# Substitutions in a minibinder against FlbD

The target was the flagellar protein FlbD from Microbacterium.

Target sequence: MITVTRLDHTRFAVNPDLVERIQESPDTTLHMIDGHVYVISESMDAVIDLIVTYRARVLSAAQAMTGVPITGESVDGRAEV

Starting binder: SRKFVETYKRVFEENGISSENAEKLSQAFAMIDLKEHRKAGPMFPNLSEERQIRVFERQAKITVAMMNQ

The predicted pose of the binder on its target:
Amino acid sequence: MITVTRLDHTRFAVNPDLVERIQESPDTTLHMIDGHVYVISESMDAVIDLIVTYRARVLSAAQAMTGVPITGESVDGRAEV
Amino acid sequence: SRKFVETYKRVFEENGISSENAEKLSQAFAMIDLKEHRKAGPMFPNLSEERQIRVFERQAKITVAMMNQ
Repeated sequence: MITVTRLDHTRFAVNPDLVERIQESPDTTLHMIDGHVYVISESMDAVIDLIVTYRARVLSAAQAMTGVPITGESVDGRAEV
Repeated sequence: SRKFVETYKRVFEENGISSENAEKLSQAFAMIDLKEHRKAGPMFPNLSEERQIRVFERQAKITVAMMNQ
């Protein structure tokens, strides 16, 4: 889940896995896979950063739970040097 | 989800992950998704089975792409 803000300043959680597309025209809109559209105050770039951070946390959590090596996602792939 | 685990495992195996690790990872992602699903409200359960499976396929492919970076 990521937390975003409506134009009336109320906050709500959205599952990024259910977001079909993000538009900025000029307000940011989240187009959900069921056809719902949310207008939010965060910029498109801010939402993308929230989603990337969320997905990285999910991947790290799955690695920690299983001990399965995960390659290619390391933010400091130079750590082994 | 059984559909979640089956879909994730299939995508992981298609992308060269061993069946043992594909099973472990798929179960772990299913546990995380179940926890997040409780917070998301009714949208996902009201999707058709075909659309639910497509959501899972999309996420599994994104996960593989992140693992290969």

Every structure and every effect on binding described here was predicted by computation rather than measured.

## R51→N

With R51→N in place, predicted binding fell sharply relative to the template, the best design so far and here the starting binder. R51, on binder helix 4, had hydrogen-bonded to the backbone of target I33. Asparagine was probably too short to reach it, and this candidate could not be placed reliably.

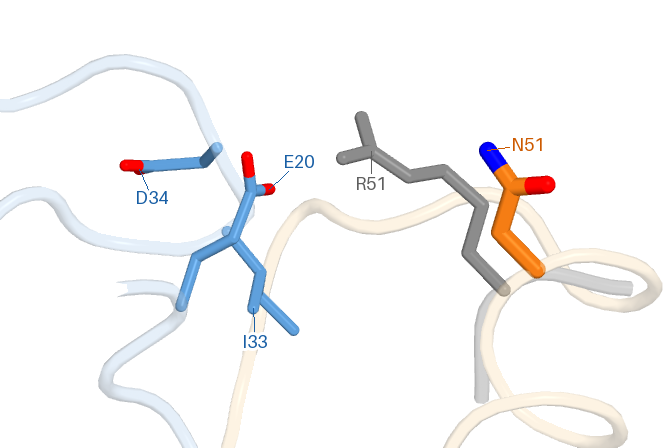
R51→N overlaid on the template's pose, with the old side chain gray, the new one orange, and target E20, I33 and D34 blue. In every panel, a dashed line is a polar contact in that particular model; the text follows the consensus of the predictions, so the two can differ.

## R51→L

The R51→L candidate was compared with the template, and its predicted binding was far worse. Its position on FlbD was uncertain, but a leucine side chain cannot donate a hydrogen bond, so losing the link to target I33 was again a plausible cause.

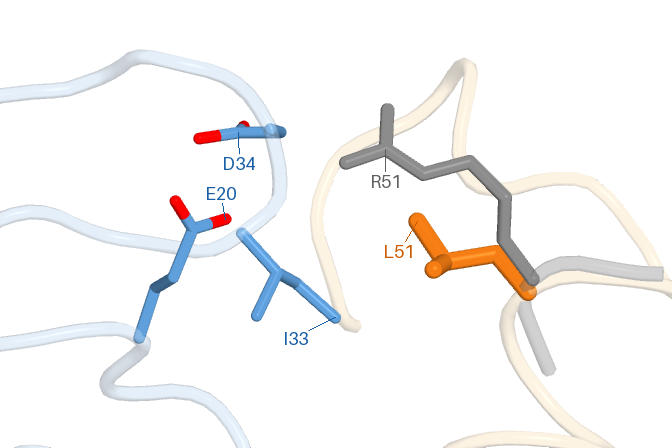
R51→L overlaid on the template's pose, near target E20, I33 and D34.

## V55→M

Had V55→M been adopted, the predicted result would have been a much weaker binder. V55, on binder helix 4, had rested against target L18. No dependable complex emerged, perhaps because the longer methionine crowded that spot.

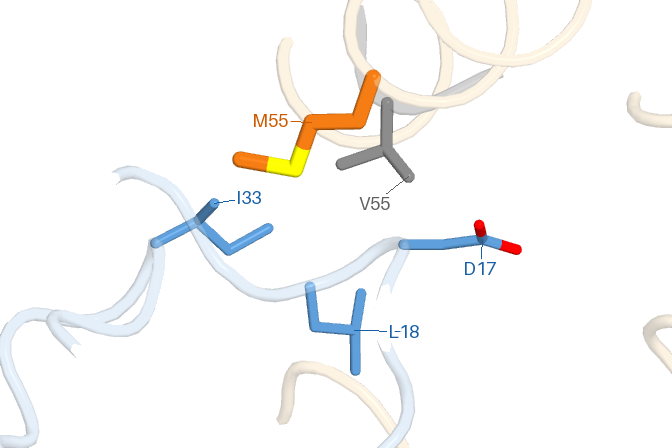
V55→M overlaid on the template's pose, near target D17, L18 and I33.

## T63→Y

For T63→Y, predicted affinity was sharply down. T63, on binder helix 4, had only grazed target L59, so little contact was there to lose. The bulky ring may not have fitted, though the model was too uncertain to show it.

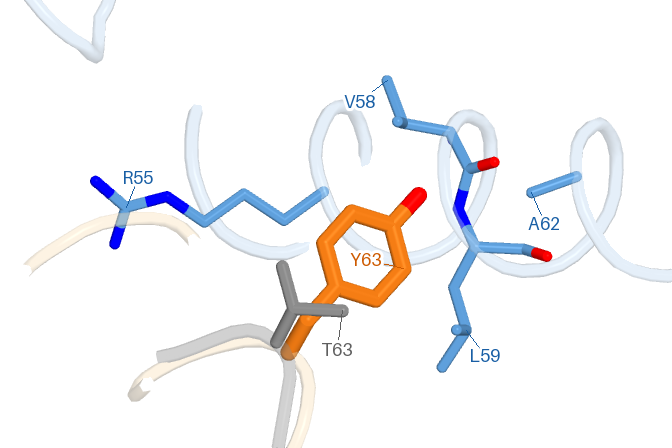
T63→Y overlaid on the template's pose, near target R55, V58, L59 and A62.

## K24→T

With K24→T on binder helix 2, modelled binding dropped steeply. The lysine had lain against target T66 and V68, presumably using its long hydrocarbon stem. Threonine is shorter and less comfortable in a helix, and either property could explain why no convincing complex formed.

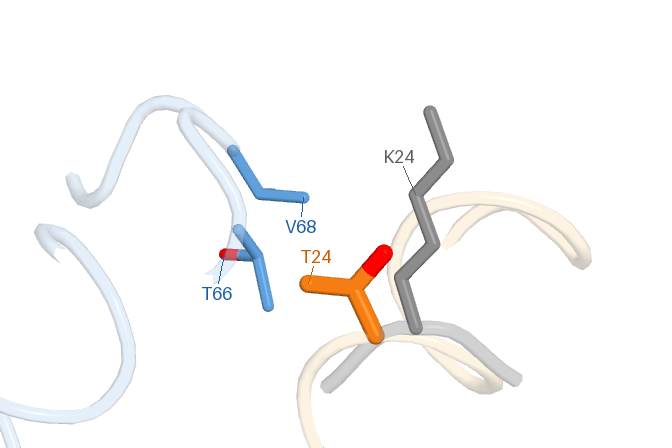
K24→T overlaid on the template's pose, near target T66 and V68.

## F29→Y

Set against the template, F29→Y was predicted to bind far worse. F29, on binder helix 2, had nestled against target V58, L59 and A62. The candidate had no trustworthy placement, but burying a hydroxyl on such a nonpolar patch would likely be costly.

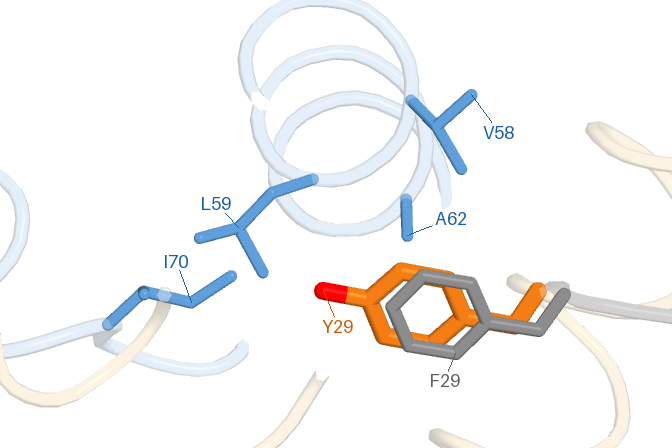
F29→Y overlaid on the template's pose, near target V58, L59, A62 and I70.

## R58→V

Had R58→V gone ahead, the template would have remained the better predicted binder. On binder helix 4, R58 had hydrogen-bonded to the backbone of target V19, despite lying near the like-charged target R55. Valine made no lasting contact. Binder V55 picked up target I33, but binder M43 and M67 lost target D34 and L59, respectively. These losses apparently outweighed any relief from repulsion.

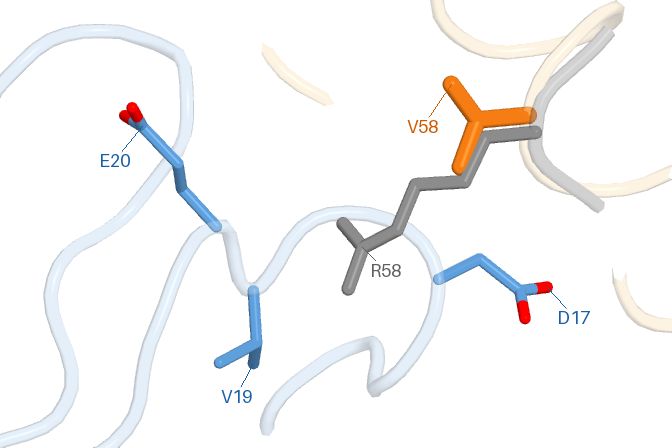
R58→V beside target D17, V19 and E20.

## E36→F and R51→Y

For E36→F with R51→Y, computed affinity was far lower. E36, on binder helix 2, had hydrogen-bonded to the backbone of target M1 and leaned on target M1 and Y54. The pair thus replaced two backbone-binding side chains at once, and without a reliable complex the blame could not be divided.

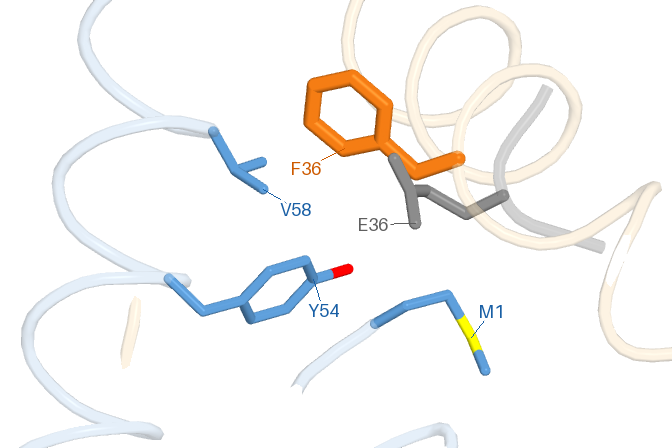
E36→F beside target M1, Y54 and V58.

## L47→A

With L47→A in place, predicted binding fell. L47, in the binder loop before helix 4, had covered target I33 and D34, whereas alanine held neither. The binder shifted: its R51 lost the hydrogen bond to target I33, its M43 left target D34, and its E36 stopped packing against target M1. The leucine seemed to help seat the whole binder.

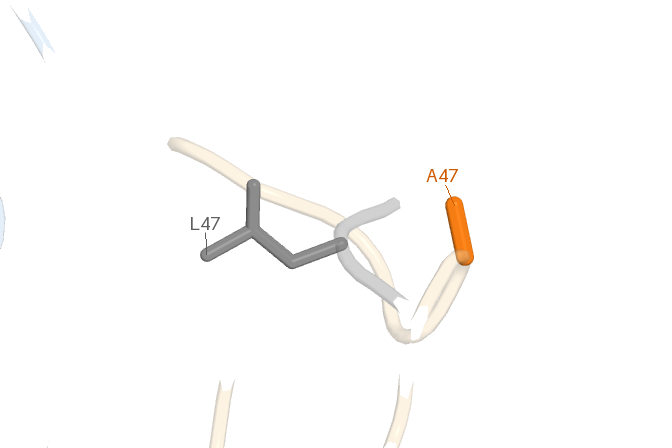
L47→A, with the old binder overlaid on the new pose and no target residue close enough to draw.

## E36→Y

The E36→Y candidate was judged a worse predicted binder than the template. Tyrosine kept the contact with target Y54 but gave up both the packing and the hydrogen bond at target M1, suggesting that the grip on the target's N-terminus mattered.

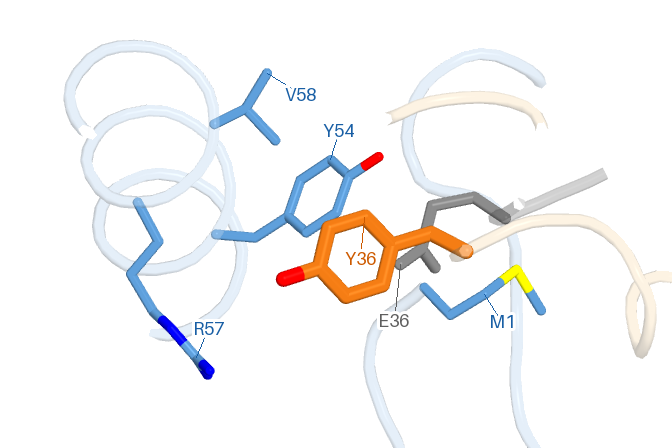
E36→Y beside target M1, Y54, R57 and V58.

## L47→V

Had L47→V been accepted, predicted binding would have been far below the template's. The shorter, branched valine may have missed target I33 and D34 or distorted the binder loop. With no credible complex, the contacts could not explain why it fared worse than alanine.

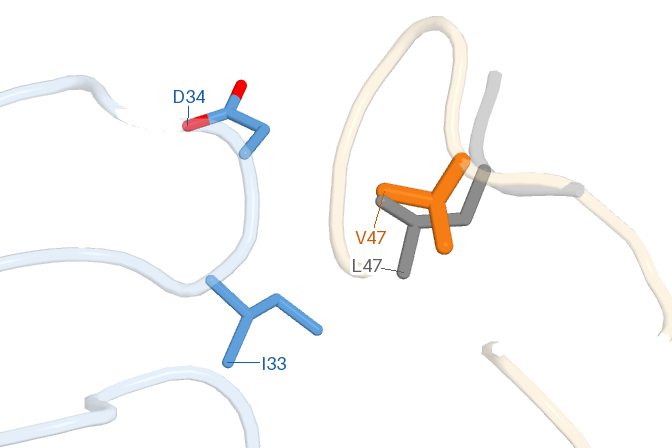
L47→V overlaid on the template's pose, near target I33 and D34.

## N21→H and I62→F

For N21→H with I62→F, expected affinity was down heavily. N21, on binder helix 2, had touched target V68, and I62, on helix 4, had lain against target R55. Either new ring might have been too bulky, but the prediction gave no clear arrangement, and neither substitution was tried alone.

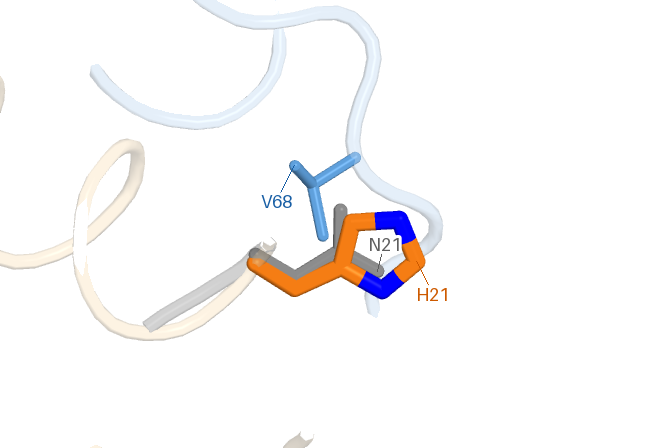
N21→H overlaid on the template's pose, near target V68.

## E36→D

With E36→D in place, computed binding fell a long way, and the starting binder remained the template. Aspartate kept the charge but was one methylene shorter, and the candidate could not be positioned with confidence. Reaching the backbone of target M1 probably required glutamate's length.

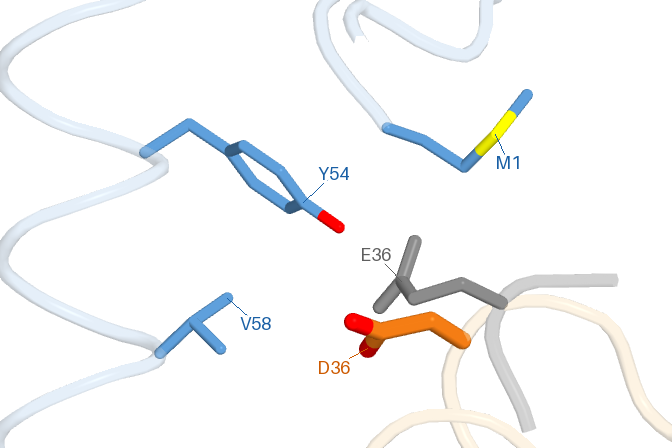
E36→D overlaid on the template's pose, near target M1, Y54 and V58.

## D33→L and T63→D

The candidate carrying D33→L and T63→D was predicted to bind better, and it became the template. D33, on binder helix 2, had sat near another negative charge, target D17. Leucine removed that pairing and packed against target V58. Binder D63 only brushed target R55 and L59, although its charge complemented the arginine.

Elsewhere, binder E36 gained a backbone hydrogen bond to target N15, binder H37 bonded to that same asparagine and met target L18, and binder R58 no longer lay close to target R55. Relief of charge repulsion was a reasonable explanation, but neither substitution could be credited separately.

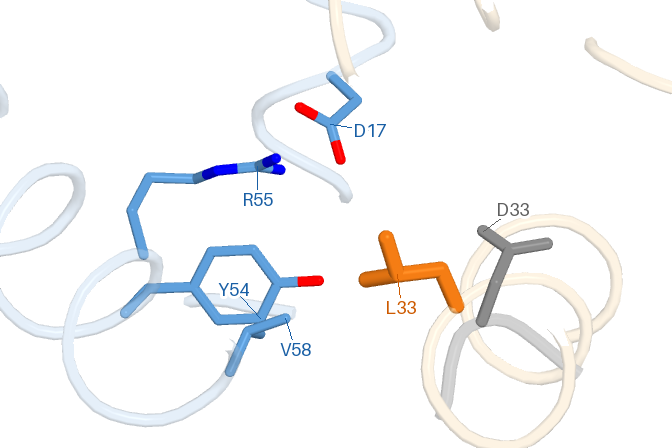
D33→L beside target D17, Y54, R55 and V58.

## F29→L and K39→R

Had F29→L and K39→R gone ahead, the new template would have remained the stronger predicted binder. Leucine kept target V58 and A62 but missed L59, while arginine, further along binder helix 2, lost the lysine's contact with target M1. Binder E36 gained a salt bridge to target R57 but lost its bond to N15, and binder H37 and M43 both left target L18. Either substitution could have loosened the fit.

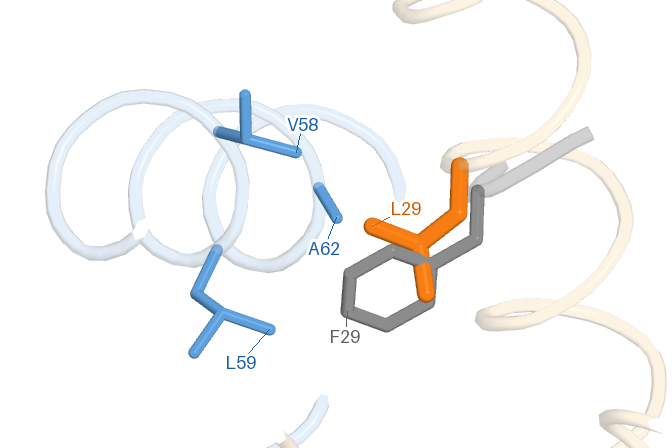
F29→L beside target V58, L59 and A62.

## F29→L and A65→V

For F29→L with A65→V, predicted affinity was down. Binder L29 now reached only target A62, and position 65, on helix 4, made no persistent contact as either residue. Binder L25 gained target A62, but binder I32, E36 and H37 lost contacts with target V58, N15 and L18, respectively. The missing phenyl ring seemed the likelier cause.

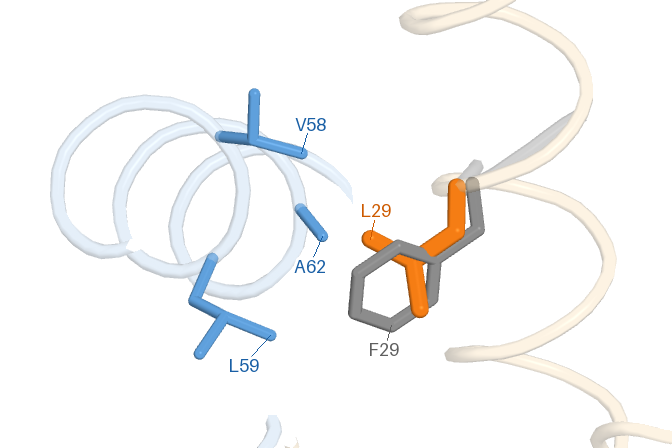
F29→L in this candidate, beside target V58, L59 and A62.

## A65→V

With A65→V alone, predicted binding rose, and the substitution joined the template. Neither side chain engaged the target steadily, so the contacts did not explain the gain. The result did identify F29→L as the harmful half of the preceding pair.

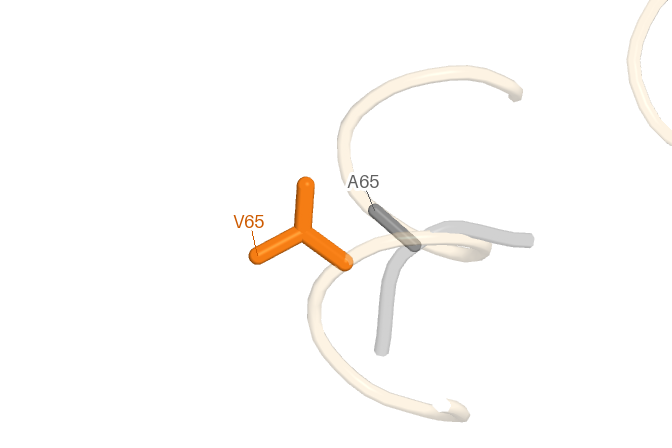
A65→V, with no target residue close enough to draw.

## P45→F

The P45→F candidate was judged a better predicted binder than the template and replaced it. Position 45, on binder helix 3, had no consistent target contact before or after. Removing a proline may have eased the helix, but the contacts offered no explanation.

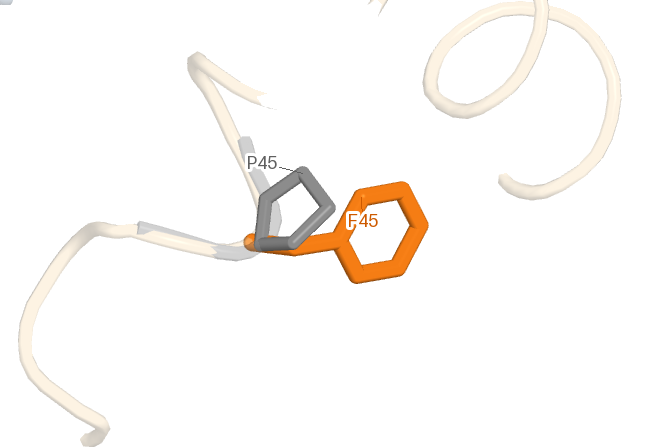
P45→F, with no target residue close enough to draw.

## L33→E and L47→F

Had L33→E and L47→F been adopted, predicted binding would have been far weaker, so the template stood. Binder E33 hydrogen-bonded to target Y54, but gave up target V58 and restored a negative charge near target D17. Binder F47 touched target D34 as well as I33. Binder I32 gained target V58, while binder M43 lost target I33 and binder Q59 and M66 lost their hold on target R55. Renewed repulsion was a plausible cause, although the phenylalanine could also have contributed.

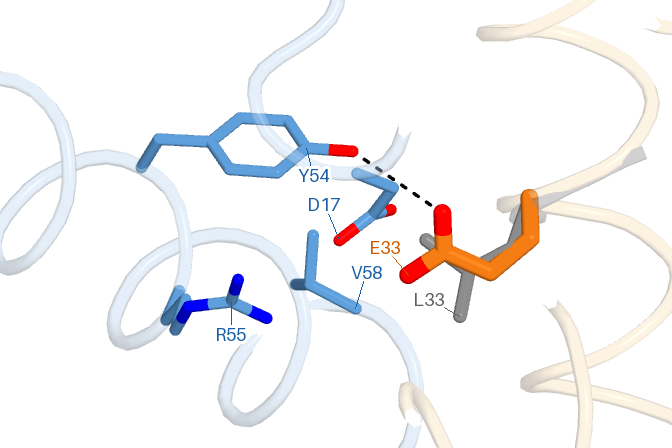
L33→E beside target D17, Y54, R55 and V58.

## The design with D33→L, P45→F, T63→D and A65→V

The best design overall was: SRKFVETYKRVFEENGISSENAEKLSQAFAMILLKEHRKAGPMFFNLSEERQIRVFERQAKIDVVMMNQ

It was predicted to bind far better than the starting binder, with a confidently modelled interface in which binder D63 now formed a salt bridge with target R55.

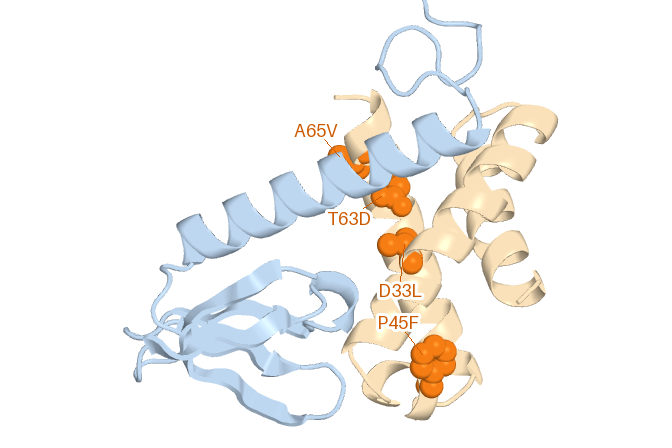
The final complex, with the target pale blue, the binder pale orange, and the side chains changed by D33→L, P45→F, T63→D and A65→V as orange spheres.

## What FlbD wanted from a binder

The predictions favored a largely nonpolar face against the target stretch from V58 to I70, supplied by binder L25, A28, F29, M31, I32, L33, M66 and M67. Phenylalanine suited position 29 better than tyrosine or leucine, and lysine suited position 24 better than threonine. A second patch, around target L18 and I33, took binder H37, M43, F44 and L47, with leucine preferred over smaller residues at 47.

They also favored long polar side chains that reached the target backbone: binder E36 to target M1, R51 to I33, and R58 to V19. Every candidate that replaced one of these fared worse. Binder L33 and D63 were favored as a pair, putting a neutral side chain near target D17 and an acid near target R55, while binder F45 and V65 helped without steady contact.

The predictions argued against shortening the backbone-binding side chains, against the extra bulk of methionine at binder position 55 or tyrosine at 63, and probably against an acid at binder position 33, beside target D17.